# Editing a nanobody against a putative pterin-4-alpha-carbinolamine dehydratase

The target is a putative pterin-4-alpha-carbinolamine dehydratase from Chloroflexota.

Target sequence: MTSSLSNMKCSACRRDSPHVSESEIADMKPSIPDWNLIDESSVPKLDKEFKFKDFETALIFTNAIGSLAEEQGHHPKITTEWGKVSVCWWTHKIRNLHKNDFIMAAKTDVLYTKLENS

Starting nanobody, numbered sequentially rather than by an antibody scheme: EVQLVESGGGLVQAGGSLRLSCAASGSTGISLAMRWYRQAPGKQRELVASINIIGITKYVDSVKGRFTISRDNAENTLYLQMNSLKPEDTAVYYCWDLRIDDNLDEYWGQGTQVTVSS

Modelled complex:
């Protein structure tokens, strides 16, 4: 399909940057198959819920995503509850999806897999 | 590649104090947890103290109230403050770091000797 999204780096995004096209979504979505493409107040977003055994492990994941987001300069909405974390990616500046959102979703999946296997 | 270097070990009289340091060099990725282990002659290596990415600490019962683990995130350095030392604390102390970059890997230091005389 595409090159591994999880290995790509986020790029700078400006308010006039174009959002992803339908064909670009079709190309990238198979790399993140379990992420839900949702529409929230006319803003398309990528959403996924991750499960954990307790609140401590959920918080560890939350903080790991935070560090990843700071490293890449692209930031999500994170909701942490006992036993689960919901992660939502979209590009605030364009109120839409950008390739960065797909890159970060793929990196989020890799992070979860690595933590689960530890 | 991450390299862990312990320091601060030595000979001390019972009731004394030592502060161990563990400097992480060449570090990349995200540290999920750091720990101190110890191994006395003829015994199995045992966990002494741990601190995770969100700052939660845990201690083996025999050192609670006497030992304090801490971490300087800016300096990527782990500490173990050991007070009220006892002869049974005599061991080689090892630093341990669980880290995510491309893979989830654990790293070990070479160890530092702590000897508590009566």
């Amino acid at each position: 399909m595409t090159s591994s999204l999880s290995n790509m780096k986020c790029s700078a995004c400006r308010r006039d940057s174009p959002h992803v096209s339908e064909s670009e979504i079709a190309d990238m979505k198979p790399s993140i198959p379990d992420w839900n493409l949702i529409d929230e107040s006319s803003v398309p977003k990528l959403d996924k819920e991750f499960k954990f055994k307790d609140f401590e492990t959920a918080l560890i994941f939350t903080n790991a995503i935070g560090s990843l987001a700071e490293e890449q300069g692209h930031h999500p909405k994170i909701t942490t509850e006992w036993g689960k974390v919901s992660v939502c990616w979209w590009t605030h500046k364009i109120r839409n999806l950008h390739k960065n959102d797909f890159i970060m979703a793929a990196k989020t999946d890799v992070l979860y897999t690595k933590l689960e296997n530890s | 590649e991450v390299q862990l270097v312990e320091s601060g070990g030595g000979l001390v009289q019972a009731g004394g104090s030592l502060r161990l340091s563990c400097a992480a060099s060449g570090s990349t990725g995200i540290s999920l947890a750091m720990r101190w282990y110890r191994q006395a002659p003829g015994k199995q290596r045992e966990l002494v103290a741990s601190i995770n990415i969100i700052g939660i600490t845990k201690y083996v019962d025999s050192v609670k109230g006497r030992f304090t683990i801490s971490r300087d995130n800016a300096e990527n350095t782990l500490y173990l403050q050991m007070n009220s030392l006892k002869p049974e604390d005599t061991a080689v102390y090892y630093c341990w770091d669980l880290r995510i970059d491309d893979n989830l890997d654990e790293y070990w230091g070479q160890g530092t000797q702590v000897t508590v005389s009566s």

All structures and binding effects here are computed, not measured.

## Trial 1: p.Ile30Thr, p.Ile54Leu and p.Ile100His

After these edits, the binder is predicted to hold the target more loosely than the baseline, our starting design. Originally, Ile30 in CDR1 touches target Ser67, Ile54 in CDR2 lies against target Leu59 and Asn63, and Ile100 in CDR3 meets target Leu111 and Lys114. The variant cannot be placed reliably, so blaming its more polar side chains is only a guess. The baseline stays.

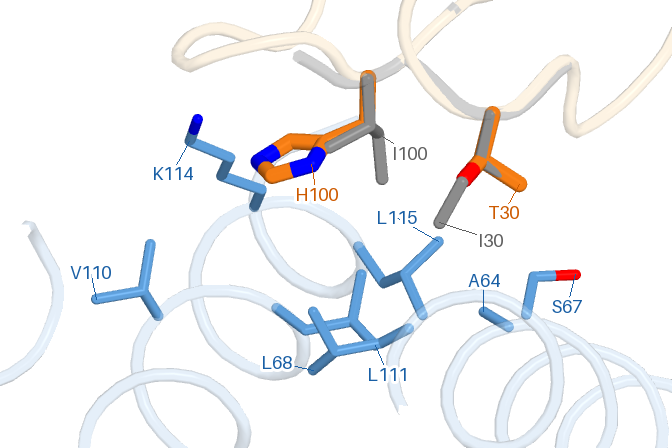
Edits p.Ile100His and p.Ile30Thr overlaid on the baseline pose, with old side chains gray, new ones orange, and target residues including Ser67, Leu111 and Lys114 blue. Only one of the repeated predictions is pictured each time, with dashes for its possible hydrogen bonds; the description keeps to bonds found in a majority of the models.

## Trial 2: p.Ile30Val, p.Ile53Met, p.Ile100Val and p.Asp102Phe

This variant is expected to bind worse. Besides shortening two contacting isoleucines, it replaces Ile53 in CDR2, which rests on target Ile60 and Asn63, and Asp102 in CDR3, which has a backbone hydrogen bond to target Lys114. No dependable pose emerges to explain the loss, and the set is dropped.

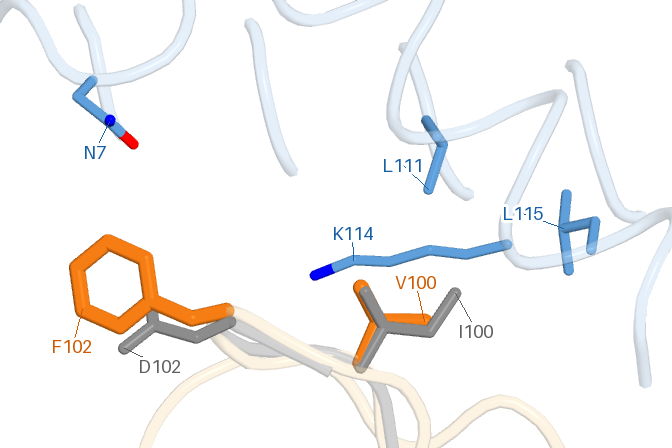
Edits p.Ile100Val and p.Asp102Phe overlaid on the baseline pose, with target Asn7, Leu111, Lys114 and Leu115.

## Trial 3: p.Ala33Ile, p.Ile54Phe and p.Asp102Phe

The binder takes these three edits, and a large predicted enhancement follows. The pose shifts. In CDR1, Ile33 reaches target Ile60, where alanine had no stable partner. Phe54 keeps target Leu59 and Asn63 and adds Ile60, plausibly because a broad ring covers more of this hydrophobic helix face. Phe102 trades the backbone hydrogen bond for packing against target Lys9 and Glu71.

Elsewhere in the binder, Leu32 gains target Ile60, Trp96 gains target Ser118, Ile53 loses target Asn63, and Asp101 comes close to the like-charged target Glu71. No edit can take sole credit, and p.Asp102Phe also belongs to the losing set of trial 2. All three enter the baseline.

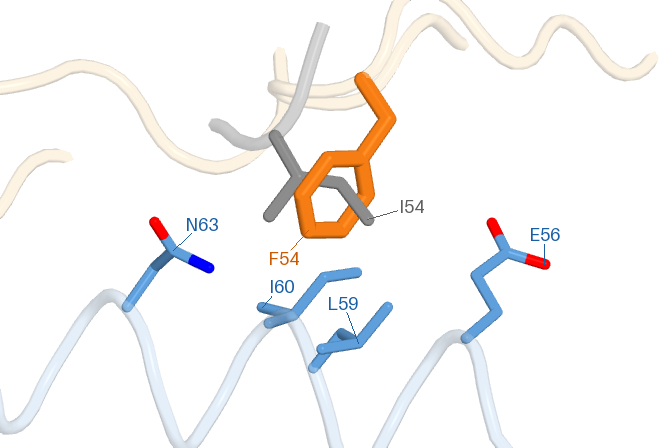
Edit p.Ile54Phe with target Glu56, Leu59, Ile60 and Asn63.

## Trial 4: p.Lys58Arg and p.Leu104Val

This pair gives a better binder in the prediction. In CDR2, Arg58 retains lysine's salt bridge to target Glu56. In CDR3, Val104 keeps target Leu111 and Lys114, exchanges target Leu115 for Val110, and gives up a backbone hydrogen bond to that lysine.

Nearby, Ile100 gains target Leu68, Phe102 gains target Asn7, Asn103 hydrogen-bonds to target Lys107, and Asp101 no longer sits close to target Glu71. A better-seated CDR3 may be the reason, though arginine could contribute too. Both edits are carried forward.

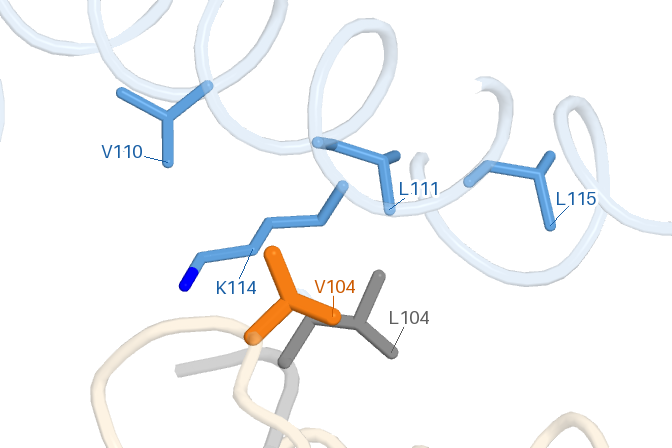
Edit p.Leu104Val with target Val110, Leu111, Lys114 and Leu115.

## Trial 5: p.Ile33Trp, p.Phe54His, p.Leu98Val and p.Ile100Val

With these edits, the modelled hold is far looser than the baseline's. Beforehand, Ile33 only grazes target Leu115 and Ser118, Phe54 covers target Leu59, Ile60 and Asn63, Leu98 in CDR3 touches target Leu115, and Ile100 sits on target Ala64 and Leu68. Polar histidine may suit the Phe54 site poorly, but with no trustworthy pose the cause remains open. None is kept.

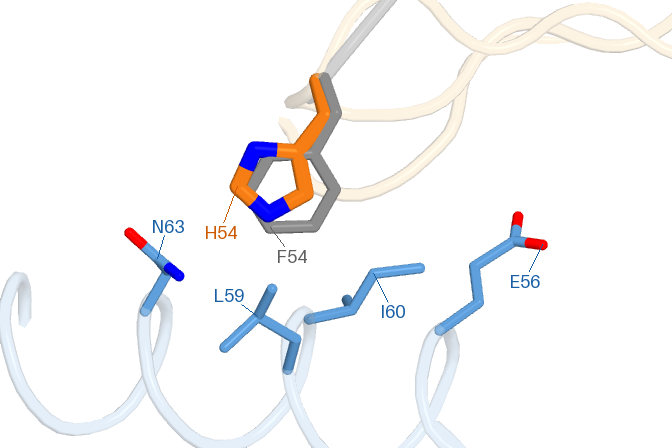
Edit p.Phe54His overlaid on the baseline pose, with target Glu56, Leu59, Ile60 and Asn63.

## Trial 6: p.Leu32Phe and p.Asp105Pro

The variant is predicted to bind much worse. In the baseline, Leu32 nestles against target Ala64, and Asp105 in CDR3 forms a salt bridge with target Lys114. A ring might crowd the first site, while proline removes the charge and constrains the backbone at the second. The variant's placement is too uncertain to check either idea, and the baseline stands.

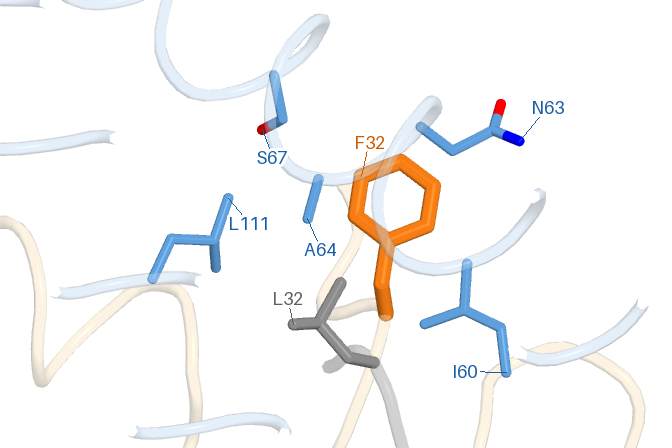
Edit p.Leu32Phe with target Ile60, Asn63, Ala64 and Ser67.

## Trial 7: p.Phe54Val and p.Ile100Trp

These two changes bring a severe impairment in computed binding. Valine removes the ring that lies across target Leu59, Ile60 and Asn63, and tryptophan adds bulk where isoleucine meets target Ala64 and Leu68. One site may be underfilled and the other overfilled, though there is no reliable pose to show it. Both edits are discarded.

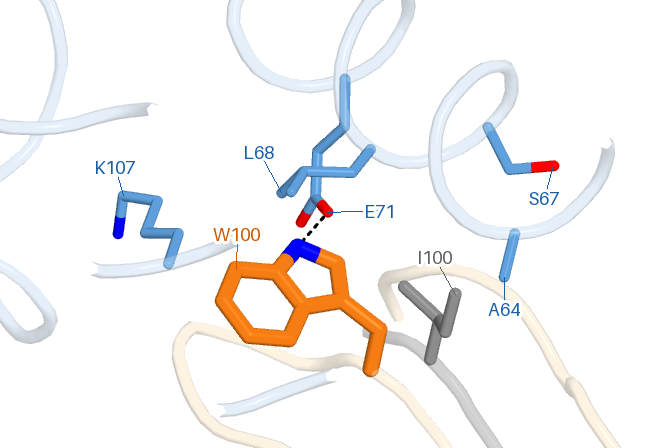
Edit p.Ile100Trp with target Ala64, Ser67, Leu68 and Glu71.

## Trial 8: p.Ile30Tyr, p.Leu32Ala and p.Phe54Ile

For this trio, the prediction is a far worse binder. The edits disturb a row of contacts along the target helix: Ile30 with target Ser67, Leu32 with target Ala64, and Phe54 with the patch around target Ile60. Alanine and isoleucine offer less packing surface than the residues they replace, but the new contacts cannot be established. The baseline is unchanged.

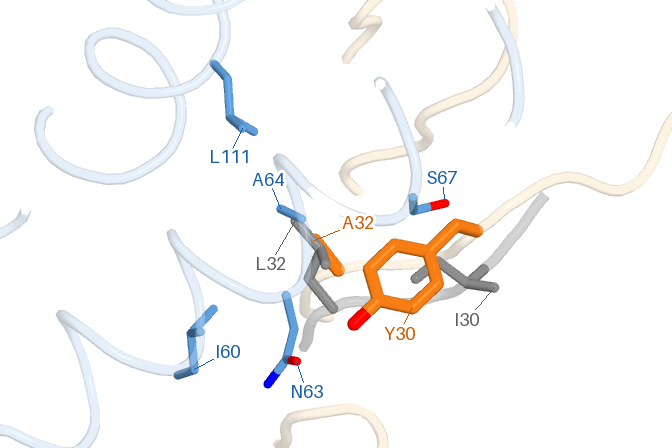
Edits p.Ile30Tyr and p.Leu32Ala with target Ile60, Asn63, Ala64 and Ser67.

## Trial 9: p.Leu32Phe, p.Arg58Ser and p.Ile100Thr

After these edits, the binder is expected to grip much more loosely than the baseline. Phe32 spreads from target Ala64 onto Asn63 and Ser67, Ser58 loses the salt bridge to target Glu56, and Thr100 swaps nonpolar packing for a hydrogen bond to target Ser67. Binder Arg35 gains packing against target Ser118, but Ile30 and Val104 lose target Ser67 and Lys114, respectively. The new contacts apparently fail to repay the lost charge pair and packing, and the set is dropped.

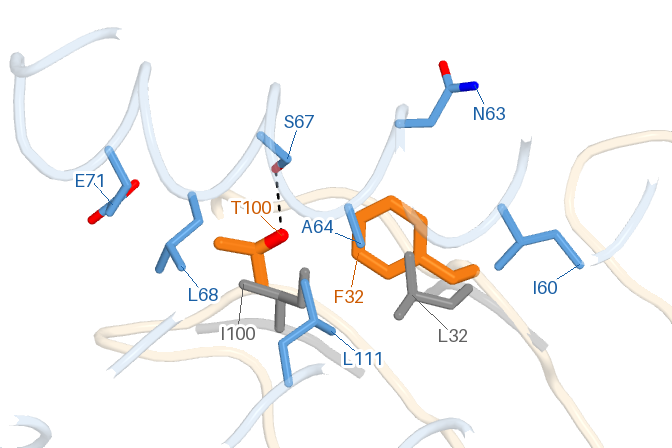
Edits p.Leu32Phe and p.Ile100Thr with target Asn63, Ala64, Ser67 and Leu68.

## Trial 10: p.Leu98Phe

The p.Leu98Phe variant binds worse, according to the prediction. The ring keeps target Leu115 and adds Lys114, while binder Val104 exchanges its packing against that lysine for a backbone hydrogen bond. Farther off, Ile30 loses target Ser67 and Phe102 loses target Asn7. Making room for the ring seems to unsettle other contacts, so Leu98 stays.

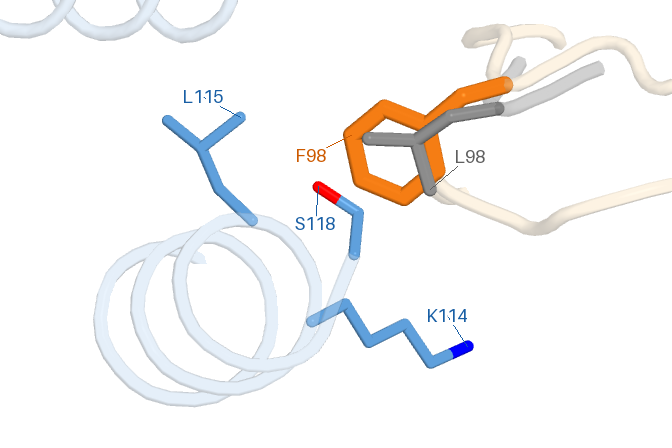
Edit p.Leu98Phe with target Lys114, Leu115 and Ser118.

## Trial 11: p.Asn52Asp

The binder receives p.Asn52Asp, and predicted binding is greatly impaired. Asn52 in CDR2 hydrogen-bonds to target Glu56 and leans on target Ile60, whereas Asp52 merely brushes target Asn63. The likely trouble is that a hydrogen-bond donor becomes a negative charge facing a glutamate. Although Phe102 gains a backbone hydrogen bond to target Lys107, it loses target Asn7, Ile30 loses target Ser67, and the salt bridge from binder Asp105 breaks. Asn52 is retained.

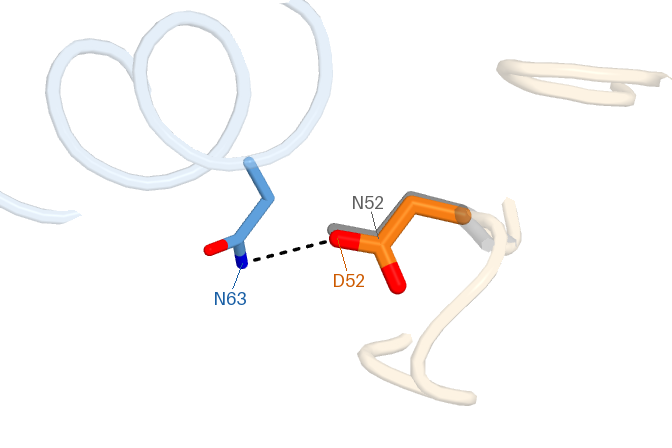
Edit p.Asn52Asp with target Asn63, the baseline binder overlaid on the new pose.

## Trial 12: p.Val104Ile

With p.Val104Ile, the computed result is a worse binder. Isoleucine still meets target Leu111 and Lys114 but loses Val110, and binder Phe102 again leaves target Asn7. Since leucine also misses target Val110, the smaller valine may simply fit this stretch of helix better. It remains in the baseline.

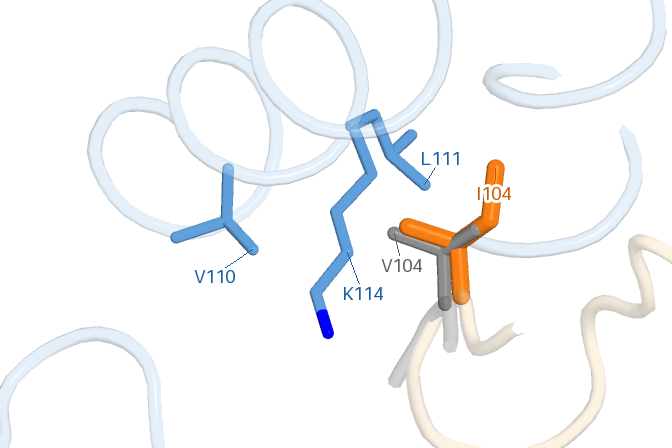
Edit p.Val104Ile with target Val110, Leu111 and Lys114.

## Trial 13: p.Ile53Met

After p.Ile53Met, the binder is predicted to hold on more tightly than the baseline. Ile53 touches only target Asn63 at this stage, while methionine also reaches target Ile60, presumably helped by its longer, flexible chain. The edit is kept. It also appears in the losing set of trial 2, a reminder that a group's outcome says little about each member.

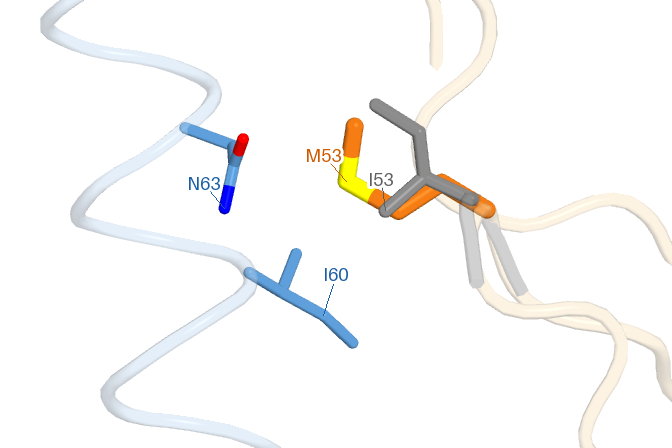
Edit p.Ile53Met with target Ile60 and Asn63.

## Trial 14: p.Arg35Phe, p.Trp96Leu and p.Asp105Leu

This variant is expected to bind far worse. Arg35 in CDR1 hydrogen-bonds to the backbone of the target's terminal Ser118, where phenylalanine only packs. In CDR3, Leu96 loses tryptophan's contact with that serine, and Leu105 cannot form the salt bridge to target Lys114. Phe102 and Val104 also lose target Asn7 and Val110, respectively. The missing polar links are a plausible cause, and none of the edits survives.

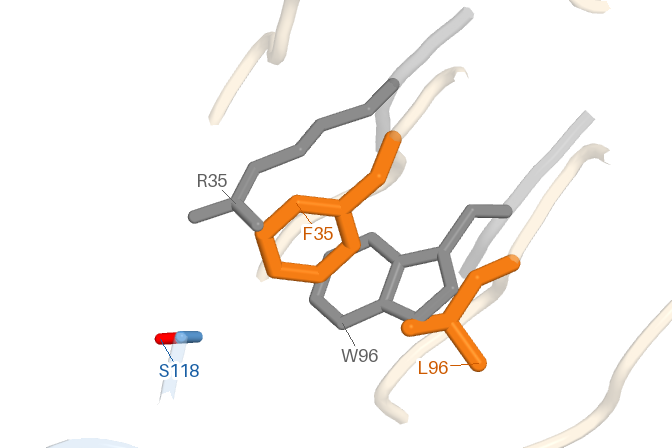
Edits p.Arg35Phe and p.Trp96Leu with target Ser118.

## Trial 15: p.Ile100Val, p.Asp101Gly, p.Asp105Gly and p.Glu106Asp

CDR3 changes at four positions, and modelled binding improves. Val100 preserves the packing against target Ala64 and Leu68. Gly101 skims target Leu68 and Glu71, where aspartate had no lasting contact. Gly105 gives up the salt bridge to target Lys114, but Asp106, replacing an unengaged glutamate, takes it over and packs against that lysine, as binder Leu98 now does too. Keeping the charge pair while shedding spare acids may be what helps. All four edits are carried forward.

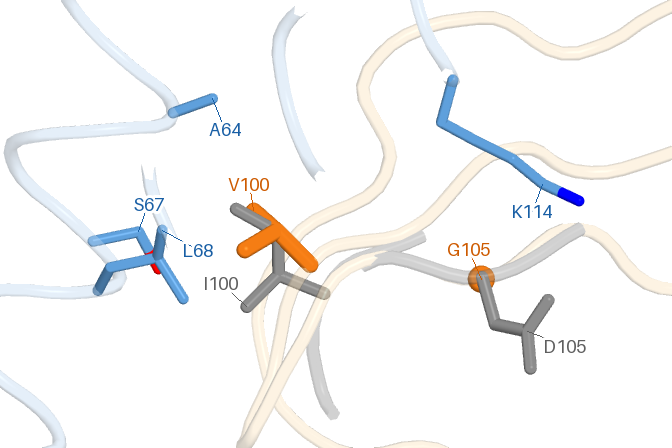
Edits p.Ile100Val and p.Asp105Gly with target Ala64, Ser67, Leu68 and Lys114.

## Trial 16: p.Leu98His

For p.Leu98His, the prediction is a much worse binder. Leucine lies against target Lys114 and Leu115, and the histidine variant finds no convincing pose. Taken with p.Leu98Phe, this suggests the site prefers an aliphatic side chain to a ring, especially a polar one. Leu98 stays.

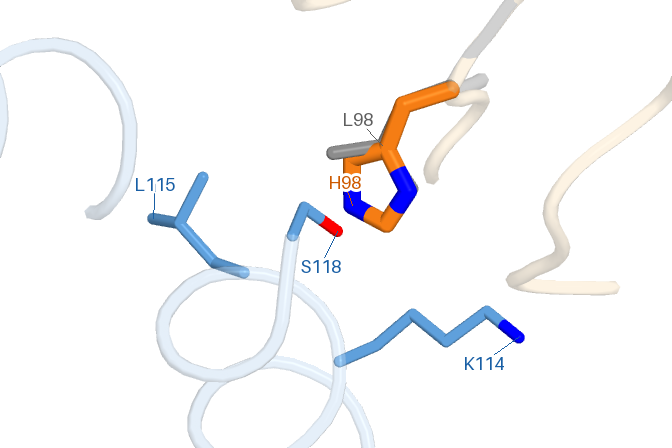
Edit p.Leu98His overlaid on the baseline pose, with target Lys114, Leu115 and Ser118.

## The resulting design and what the target wants

The best design comes from trial 15 and is predicted to bind far better than the start. It carries p.Ala33Ile, p.Ile53Met, p.Ile54Phe, p.Lys58Arg, p.Ile100Val, p.Asp101Gly, p.Asp102Phe, p.Leu104Val, p.Asp105Gly and p.Glu106Asp.

Final sequence: EVQLVESGGGLVQAGGSLRLSCAASGSTGISLIMRWYRQAPGKQRELVASINMFGITRYVDSVKGRFTISRDNAENTLYLQMNSLKPEDTAVYYCWDLRVGFNVGDYWGQGTQVTVSS

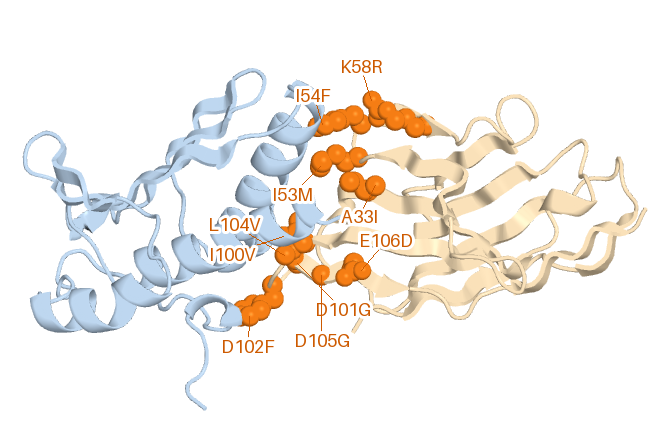
The final complex, with the target pale blue, the binder pale orange, and side chains that differ from the start as orange spheres.

The predictions favor well-sized nonpolar side chains along the target's helices: Phe54 and Met53 over target Leu59, Ile60 and Asn63, Leu32 against target Ile60 and Ala64, and valine or isoleucine at 100 on target Ala64 and Leu68. Leu98 and Val104 cover the face running from target Val110 to Leu115, while Phe102 extends to target Asn7, Lys9 and Gln72.

Around this packing, they favor complementary polar partners: Asn52 and Arg58 for target Glu56, Asn103 for target Ser6 and Lys107, Arg35 for the backbone of target Ser118, and an aspartate at 105 or 106 for target Lys114.

The clearest things to avoid in the binder, each tested alone, are aspartate at 52, phenylalanine or histidine at 98, and isoleucine at 104. Combined edits also argue, less directly, against replacing Phe54, putting rings at 32 or 100, and removing a salt bridge without supplying another.